Designing a minibinder against T-cadherin

The site on T-cadherin poses a problem of mixed chemistry. Its strands and loops set aliphatic side chains and prolines beside charged groups and exposed backbone, so a binder must cover greasy surface while compensating polar atoms for the water they lose.

The target sequence is: SILATPILIPENQRPPFPRSVGKVIRSEGTEGAKFRLSGKGVDQDPKGIFRINEISGDVSVTRPLDREAIANYELEVEVTDLSGKIIDGPVRLDISVID

The starting design, a helical minibinder of 86 residues, is: DEEEEYLREYQYRKLDRLLDLVLYGESRAEIREFFRSQDDREIRLFYEQVAIQIRLFLRNGISPRRIRRFFRRVFRQFLRERRRRQ

The predicted pose of the binder on its target:
Amino acid sequence: SILATPILIPENQRPPFPRSVGKVIRSEGTEGAKFRLSGKGVDQDPKGIFRINEISGDVSVTRPLDREAIANYELEVEVTDLSGKIIDGPVRLDISVID
Amino acid sequence: DEEEEYLREYQYRKLDRLLDLVLYGESRAEIREFFRSQDDREIRLFYEQVAIQIRLFLRNGISPRRIRRFFRRVFRQFLRERRRRQ
Repeated sequence: SILATPILIPENQRPPFPRSVGKVIRSEGTEGAKFRLSGKGVDQDPKGIFRINEISGDVSVTRPLDREAIANYELEVEVTDLSGKIIDGPVRLDISVID
Repeated sequence: DEEEEYLREYQYRKLDRLLDLVLYGESRAEIREFFRSQDDREIRLFYEQVAIQIRLFLRNGISPRRIRRFFRRVFRQFLRERRRRQ
């Protein structure tokens, strides 16, 4: 199973970027498996704001955020095998921008 | 009924202990000892996640008071969802 507890990020953070903001955990581990992150803020506009390390599950933000523009991101996390077949998830990963 | 309430209060006390250990710079040995307890596997995984995320939240400038309030709310939802599955 995947555990993806909600993440809080202050707006207008200063460099460096990307900046680690959370971590997703899989109880079965990630040997032979990869995390995948998706949603508005990742692979749907606005793209590229958040990333996940496919091995470690580290979630990072790539630029400063503006709470007045987008206050909440509703993302999904999945785990795939090395061929790309989904073997766990999806689970929701909620990210909230705070002031 | 009363046993369920006692277990719930116990788990909140353990969460508060974890929050204190991680937020206020307690030793790695005390944190390691916390994780030796015989908690349910799902709850233990939740605590592991929380410990990691507290450190990241602190590094990113989120206050201990806000962190504690946040994770107490997250834990309440987590327990509610667990109960629904049973």

All structures and outcomes here come from computer prediction, and no binding has been measured. Each round alters the reference, meaning the best design so far, and its changes are carried forward only if they improve on it. Changes always refer to the binder, which meets the target through its third and fourth helices and the loop between them.

Round 1. What follows from Q49M and F57V? Binder Gln49 lies against target Leu3, Thr5 and Ile25 and hydrogen-bonds to Thr5 and the Lys23 backbone, while Phe57 covers target Ile7 and Leu8.

Prediction: Binding is expected to be much weaker. Met49 fills the same site without the hydrogen bonds, Val57 hardly reaches Leu8, and binder Gln53 loses its bonds to the target backbone. Either change could be responsible.

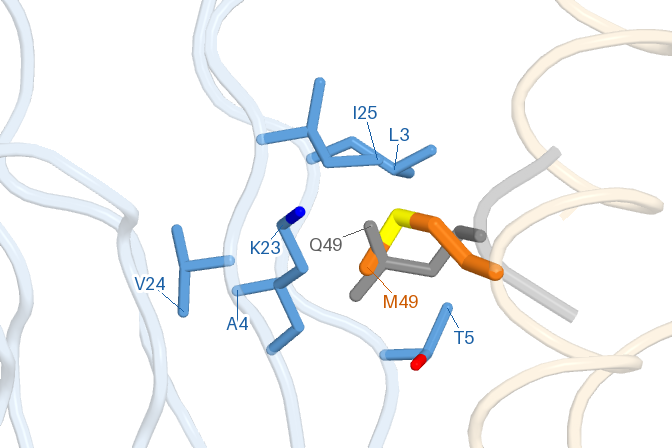
Q49M near target Leu3, Thr5 and Ile25, with the old side chain gray, the new one orange and target residues blue. Each close-up shows one of several predicted models, with close polar atoms joined by dashes; the discussion ignores those that don't recur across predictions.

Round 2. How do Q53N, L56Q, F57W and R66M fare? Binder Gln53 hydrogen-bonds to target Thr5 and the Pro6 and Lys23 backbones. Leu56 lies along target Ser20 to Gly22, Phe57 on Ile7 and Leu8, and Arg66 on Ile98.

Prediction: This is a far poorer predicted binder. Trp57 adds contacts and Met66 retains Ile98, but Asn53 misses the Pro6 bond, and both it and Gln56 leave Gly22. Shorter reach and added polarity may loosen the center of the interface.

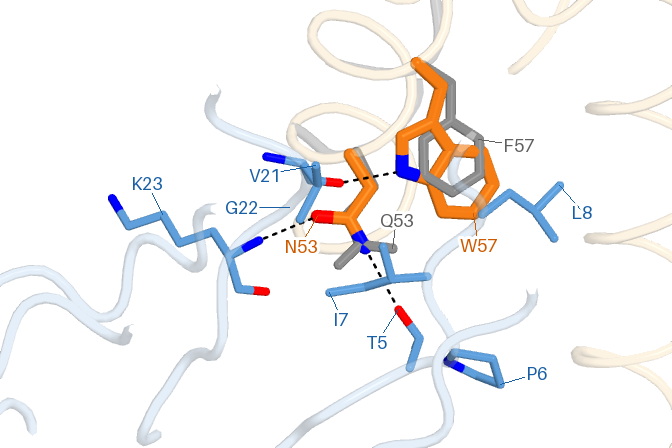
Q53N and F57W beside target Thr5 to Leu8 and Val21 to Lys23.

Round 3. What about Q49Y with I62F? Binder Gln49 sits among target Leu3, Thr5 and Ile25, and Ile62, in the loop, meets target Leu8, Pro10 and Ile98.

Prediction: The pair is expected to reduce affinity sharply. No reliable arrangement of the complex emerges, so it is only a guess that aromatic rings crowd one or both sites.

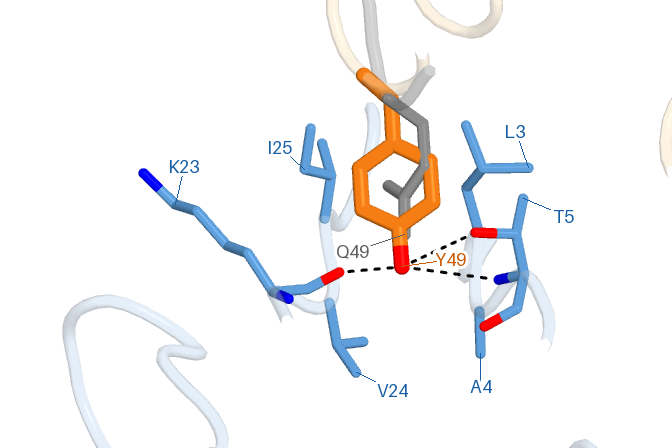
Q49Y with target Leu3, Thr5 and Ile25.

Round 4. What comes of L45M, Y47F, Q49L and L56I? In the third helix, Leu45 touches target Ser27, Tyr47 has no lasting contact, Gln49 bonds to target Thr5 and Lys23, and Leu56 follows target Ser20 to Gly22.

Prediction: Predicted binding is stronger, and this design becomes the reference. Met45 spreads over target Leu3 and Ile25 to Ser27, while Leu49 nestles among Leu3, Ala4, Thr5, Lys23 and Ile25. Ile56 keeps Val21 and Gly22, and Phe47 stays off the target. Fuller nonpolar cover around Leu3 and Ile25 plausibly outweighs the lost hydrogen bonds, though no change is tested alone.

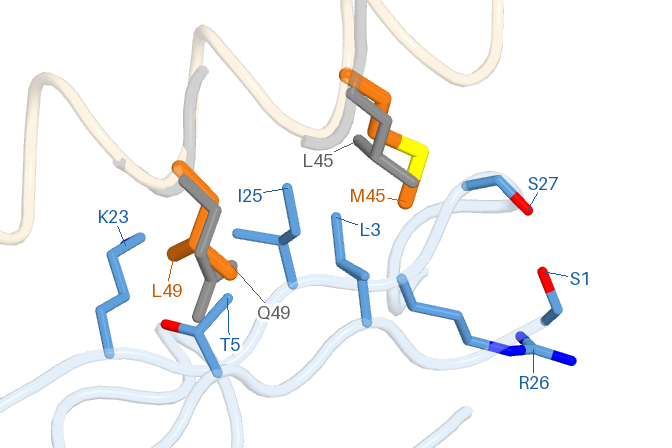
Q49L and L45M with target Leu3, Thr5 and Ile25 to Ser27.

Round 5. How does the complex respond to F46E, F57L, R66K and F70H? Binder Phe46 rests on target Thr5, Phe57 on Ile7 and Leu8, Arg66 on Ile98, and Phe70 on Pro6 and Leu8.

Prediction: The set is predicted to destabilize the complex. His70 adds a hydrogen bond to the Pro6 backbone, but Glu46 and Lys66 only graze the target and Leu57 loses Ile7. The lost packing probably costs more than the bond returns.

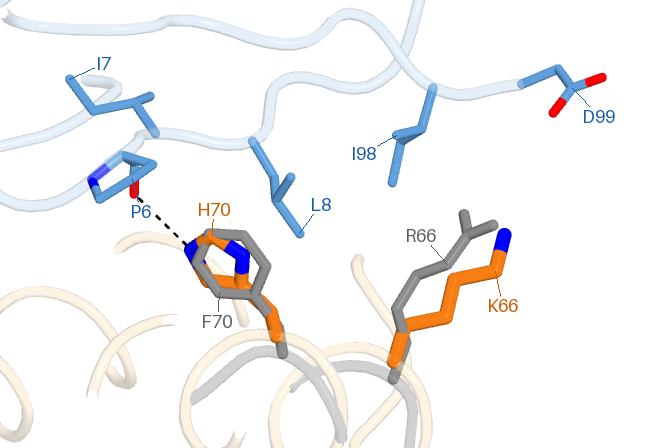
F70H and R66K near target Pro6, Leu8, Ile98 and Asp99.

Round 6. What do F57D, R59A, F70H and Q77D do? Binder Phe57 and Phe70 together cover target Pro6 to Leu8, Arg59 brushes target Arg19, and Gln77 has no regular partner.

Prediction: Predicted binding is about the same, so the reference stands. Asp57 and Ala59 make only marginal contact, Asp77 makes no steady contact, and His70 bonds to the Pro6 backbone. New hydrogen bonds, which also come from binder Gln53 and Asn60, may offset the losses.

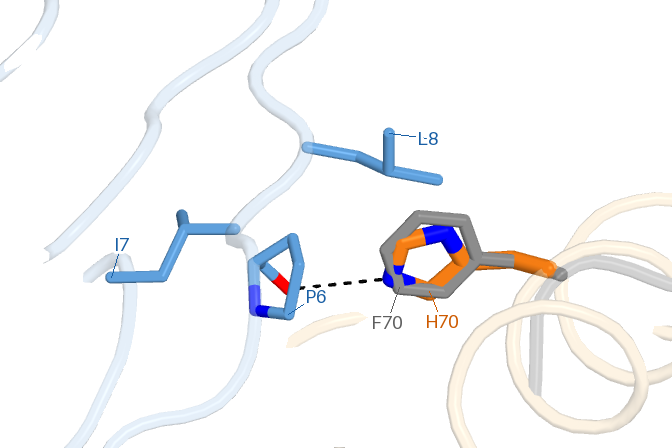
F70H beside target Pro6, Ile7 and Leu8.

Round 7. What is the effect of E4D, R36E, I43L and R83A? These positions lie one in each binder helix, and none consistently touches the target.

Prediction: Expected affinity is essentially unchanged, and the changes are not kept. The new residues also stay clear of the target, which likely explains the tolerance.

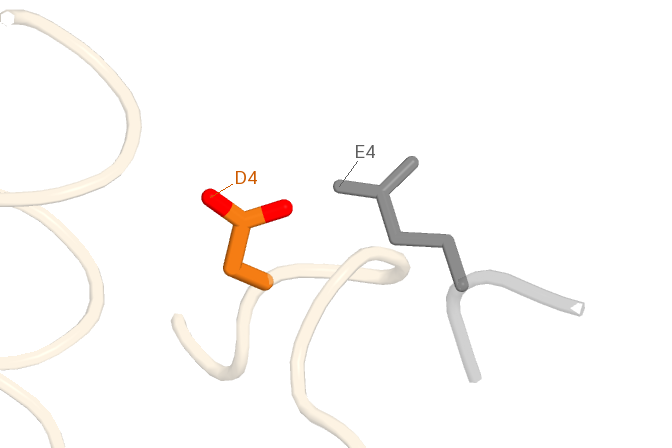
E4D, with the old binder laid onto the new pose and no target residue near enough to draw.

Round 8. What happens with L49R, I56N, N60M and I62M? Binder Leu49 occupies the patch around target Leu3 and Ile25, Ile56 covers Val21 and Gly22, and Ile62 meets Leu8, Pro10 and Ile98. Asn60 hydrogen-bonds with target Gln13, Arg19 and Ser20.

Prediction: The variant is expected to be a much weaker binder, and it cannot be placed on the target with confidence. Putting polar groups on greasy surface while removing the Asn60 amide is a plausible cause.

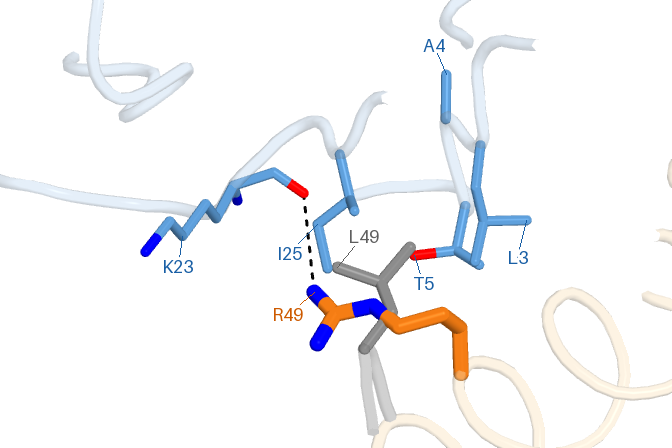
L49R with target Leu3, Thr5, Lys23 and Ile25.

Round 9. What results from F57N and F70H? Binder Phe57 contacts target Ile7 and Leu8, and Phe70 contacts Pro6 and Leu8.

Prediction: The predicted stability of the complex hardly moves, and the reference stays. Asn57 just skims target Leu8 and Val21, while His70 keeps the old packing and bonds to the Pro6 backbone. As in round 6, a gain at position 70 may cancel a loss at 57.

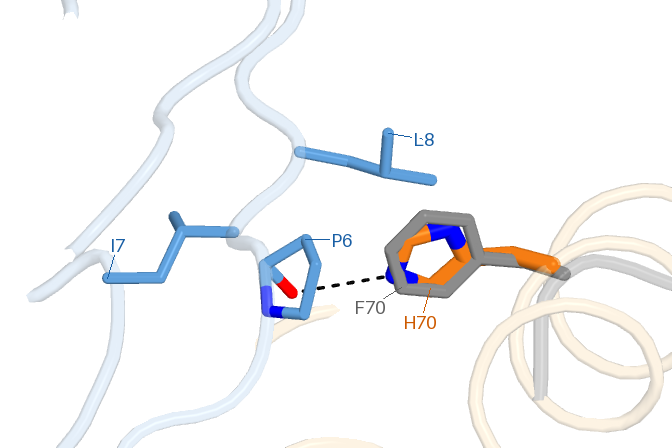
F70H against target Pro6 to Leu8.

Round 10. Where do F46G, Q53K, F57A and F78W lead? Binder Phe46 touches target Thr5, Gln53 bonds to Thr5 and the Lys23 backbone, Phe57 covers Ile7 and Leu8, and Phe78 grazes Leu3.

Prediction: Predicted binding is far weaker, with no trustworthy pose to inspect. Removing two interface rings, putting glycine in a helix and adding charge at the center could each contribute.

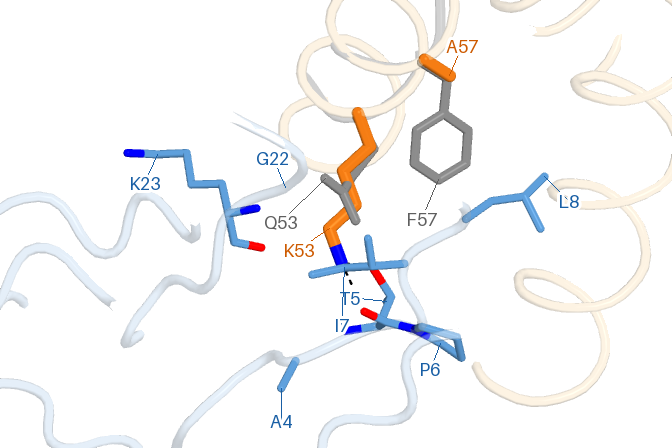
Q53K and F57A near target Thr5 to Leu8, Gly22 and Lys23.

Round 11. How do M45L, I56F, R66K and F70S compare? Binder Met45 spans target Leu3 and Ile25 to Ser27, Ile56 sits on Val21 and Gly22, Arg66 on Ile98, and Phe70 on Pro6 and Leu8.

Prediction: They are predicted to destabilize the complex greatly. The binder shifts, with Phe56 reaching target Ile9, Pro10 and Gln13, and Lys66 bonding to the Asp99 backbone. Leu45 retains only Ile25, and Ser70 scarcely meets Leu8. The bulky ring may displace the helix while the smaller residues give up packing.

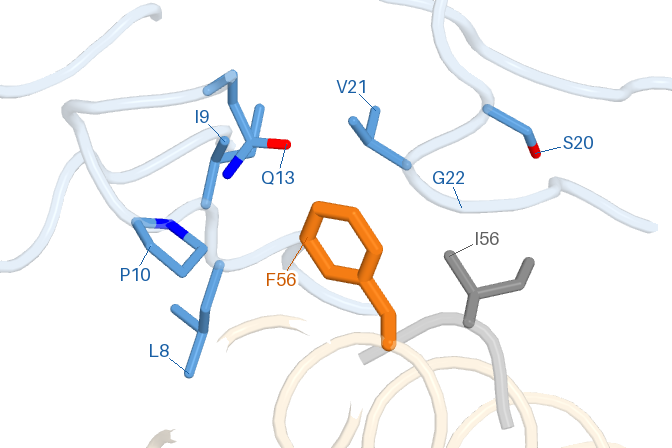
I56F among target Ile9, Pro10, Gln13 and Val21.

Round 12. What follows from I52L and I62E? Binder Ile52 leans on target Lys23, and Ile62 on Leu8, Pro10 and Ile98.

Prediction: A far poorer predicted binder results, and its placement is uncertain. A carboxylate facing that nonpolar cluster seems the likelier problem, although I52L cannot be cleared.

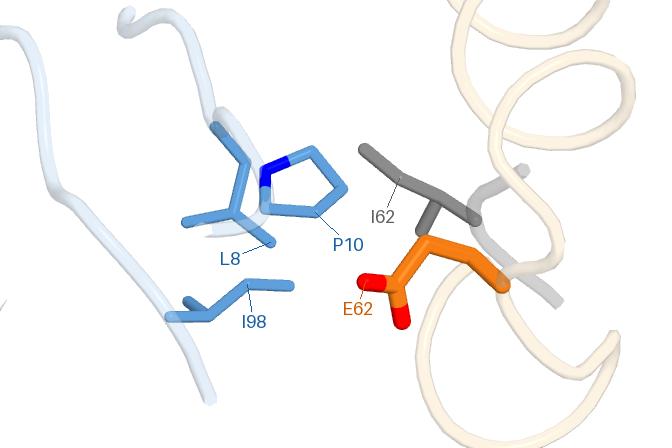
I62E with target Leu8, Pro10 and Ile98.

Round 13. What about M45F, Q53K, I56V and F71M? Binder Met45 covers target Leu3 and Ile25 to Ser27, Gln53 bonds to Thr5 and Lys23, Ile56 touches Val21 and Gly22, and Phe71 brushes Thr5.

Prediction: The combination is expected to reduce affinity greatly. Phe45 keeps the same partners, but Lys53 bonds to Thr5 and Pro6 and releases Lys23, Val56 loses Gly22, and Met71 sits off the target. Breaking the link between the target's Thr5 and Lys23 segments may be part of the cost.

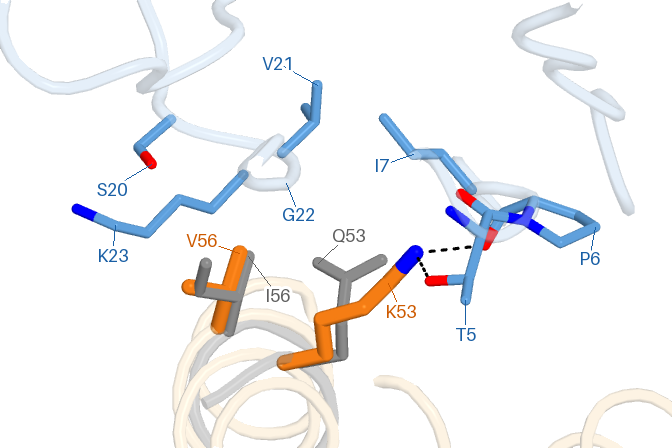
Q53K and I56V beside target Thr5, Pro6 and Val21 to Lys23.

Round 14. What do Y12M and F70H do? Binder Tyr12, in the first helix, has no lasting target contact, and Phe70 lies on target Pro6 and Leu8.

Prediction: The pair is expected to enhance affinity, and both changes enter the reference. His70 preserves the packing and bonds to the Pro6 backbone, this time with binder Phe57 in place. Met12 stays off the target, so a ring that also satisfies exposed backbone is the likelier explanation, though an indirect effect of Y12M remains possible.

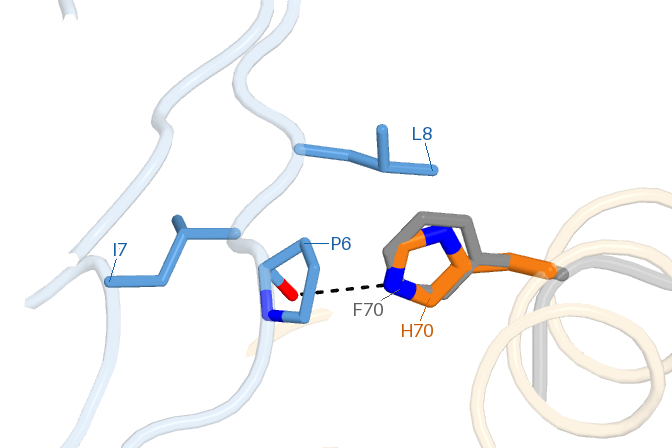
F70H next to target Pro6, Ile7 and Leu8.

Round 15. How do L49F, N60D, F71I and F78Y fare? Binder Leu49 contacts target Leu3 to Thr5, Lys23 and Ile25, and Asn60 bonds with Gln13, Arg19 and Ser20. Phe71 and Phe78 lightly touch target Thr5 and Leu3, respectively.

Prediction: Predicted binding is much weaker, even though Asp60 forms a salt bridge with Arg19. Phe49 loses Ala4, Ile71 and Tyr78 offer little contact, and binder Met45, Ile52 and Gln53 each lose an interaction. A ring at position 49 may push its neighbors out of place.

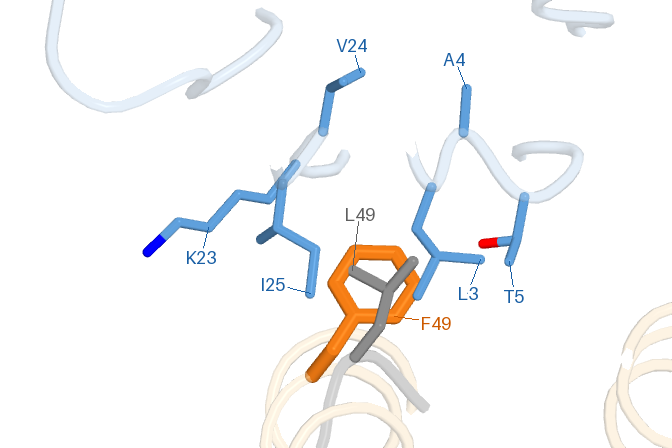
L49F with target Leu3 to Thr5 and Lys23 to Ile25.

Round 16. What comes of F57L and N60Q? Binder Phe57 covers target Ile7 and Leu8, and Asn60 hydrogen-bonds with Gln13, Arg19 and Ser20.

Prediction: This design is expected to be a weaker binder. Leu57 holds only Leu8, and Gln60 rests on target Pro10 with none of the former bonds. The longer amide probably overshoots a polar site that asparagine fits, adding to the lost packing.

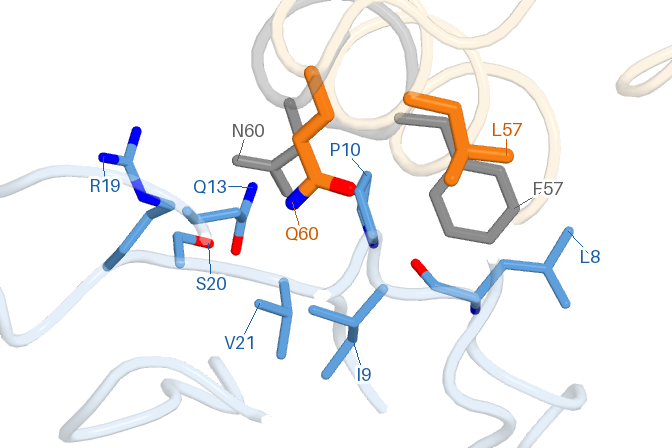
N60Q and F57L near target Leu8, Pro10, Gln13 and Arg19.

Round 17. What happens with L49I, F57M, R66H and F71R? Binder Leu49 bridges target Leu3 to Thr5 with Lys23 and Ile25, Phe57 meets Ile7 and Leu8, Arg66 meets Leu8 and Ile98, and Phe71 skims Thr5.

Prediction: The complex is predicted to be strongly destabilized. Arg71 gains hydrogen bonds to target Thr5 and Pro6, but Ile49 keeps only Leu3 and Thr5, Met57 only Leu8, and His66 only Ile98. Thinner packing at several sites apparently outweighs the new bonds.

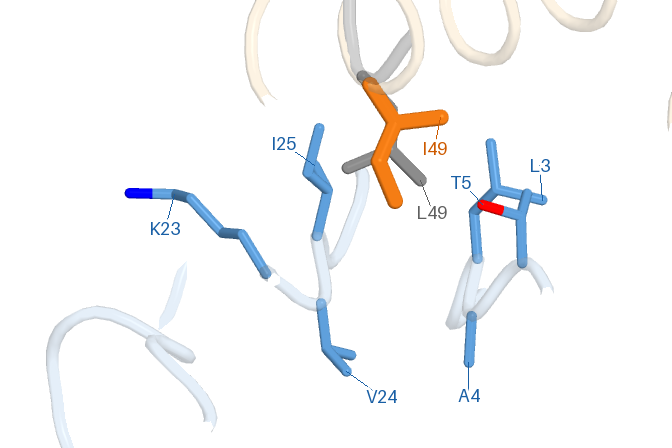
L49I beside target Leu3, Thr5, Lys23 and Ile25.

Round 18. Where do L49M, I52V, I56V and F71I lead? Binder Leu49 fills the site between target Leu3 and Lys23, Ile52 rests on Lys23, Ile56 on Val21 and Gly22, and Phe71 grazes Thr5.

Prediction: The changes are expected to reduce affinity. Met49 loses target Ala4 and Lys23, Val52 hardly reaches Lys23, Val56 leaves Gly22, and Ile71 has no steady partner. All remain nonpolar, which suggests that reach and shape matter too.

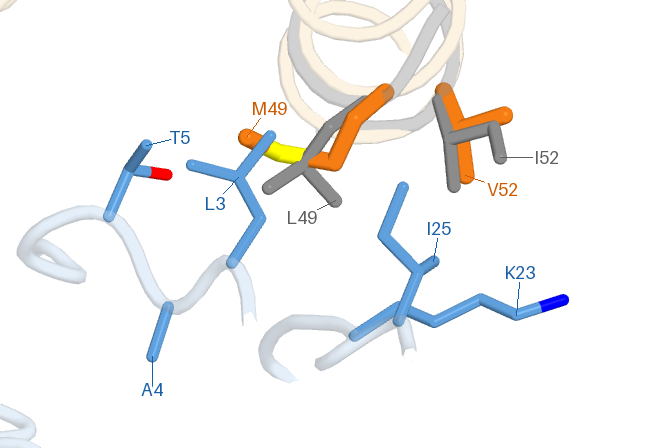
L49M and I52V with target Leu3, Thr5, Lys23 and Ile25.

Round 19. What results from Q53N, I56L, H70F and F78L? Binder Gln53 bonds to target Thr5 and Lys23, Ile56 covers Val21 and Gly22, His70 bonds to Pro6, and Phe78 brushes Leu3.

Prediction: The variant is a poorer predicted binder. Asn53 keeps its bonds and Leu56 adds target Ser20, but Phe70 cannot bond to Pro6. Leu78 leaves target Leu3, as do binder Met45 and Phe46. The missing bond and reduced cover of Leu3 are both plausible causes.

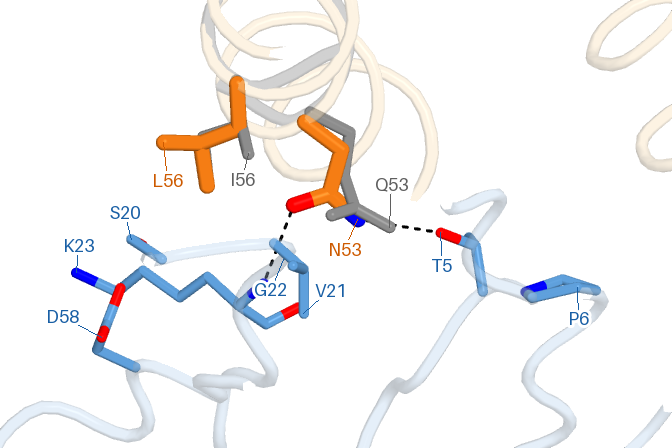
Q53N and I56L near target Thr5 and Ser20 to Lys23.

The best design overall comes from round 14. It carries Y12M, L45M, Y47F, Q49L, L56I and F70H, has a confidently modelled interface, and is a far better predicted binder than the start.

Its sequence is: DEEEEYLREYQMRKLDRLLDLVLYGESRAEIREFFRSQDDREIRMFFELVAIQIRIFLRNGISPRRIRRHFRRVFRQFLRERRRRQ

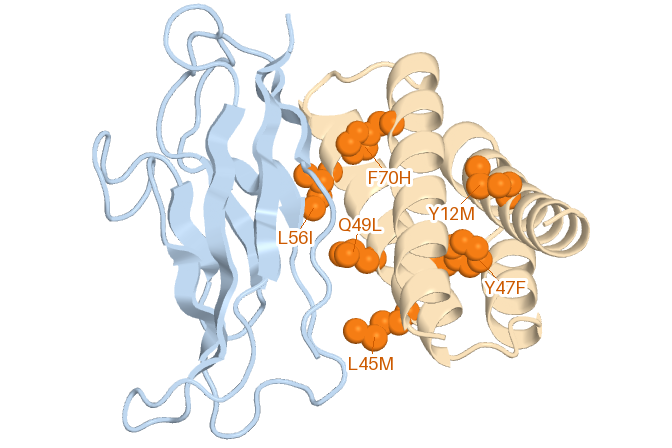
The whole final complex, with the target pale blue, the binder pale orange and side chains that differ from the start as orange spheres.

The predictions favor closely fitted nonpolar side chains along the binder's third helix: Met45, Phe46 and Leu49 around target Leu3, Thr5 and Ile25, Ile52 against Lys23, and Ile56 over Val21 and Gly22. Binder Phe57 and Ile62 extend that cover to target Ile7, Leu8, Pro10 and Ile98. Small polar residues at 57 are tolerated alongside His70, but seem to cancel its likely gain.

Among these contacts, the predictions favor polar side chains of suitable length: binder Gln53 linking target Thr5 to the Lys23 backbone, Asn60 engaging Gln13, Arg19 and Ser20, and His70 both packing on and bonding to Pro6. They disfavor designs with aromatic rings at 49, 56 or 62, charges at 49, 53, 60 or 62, valine at 52 or 56, or a longer side chain at 60. Because the changes come in groups, each of these preferences is an inference.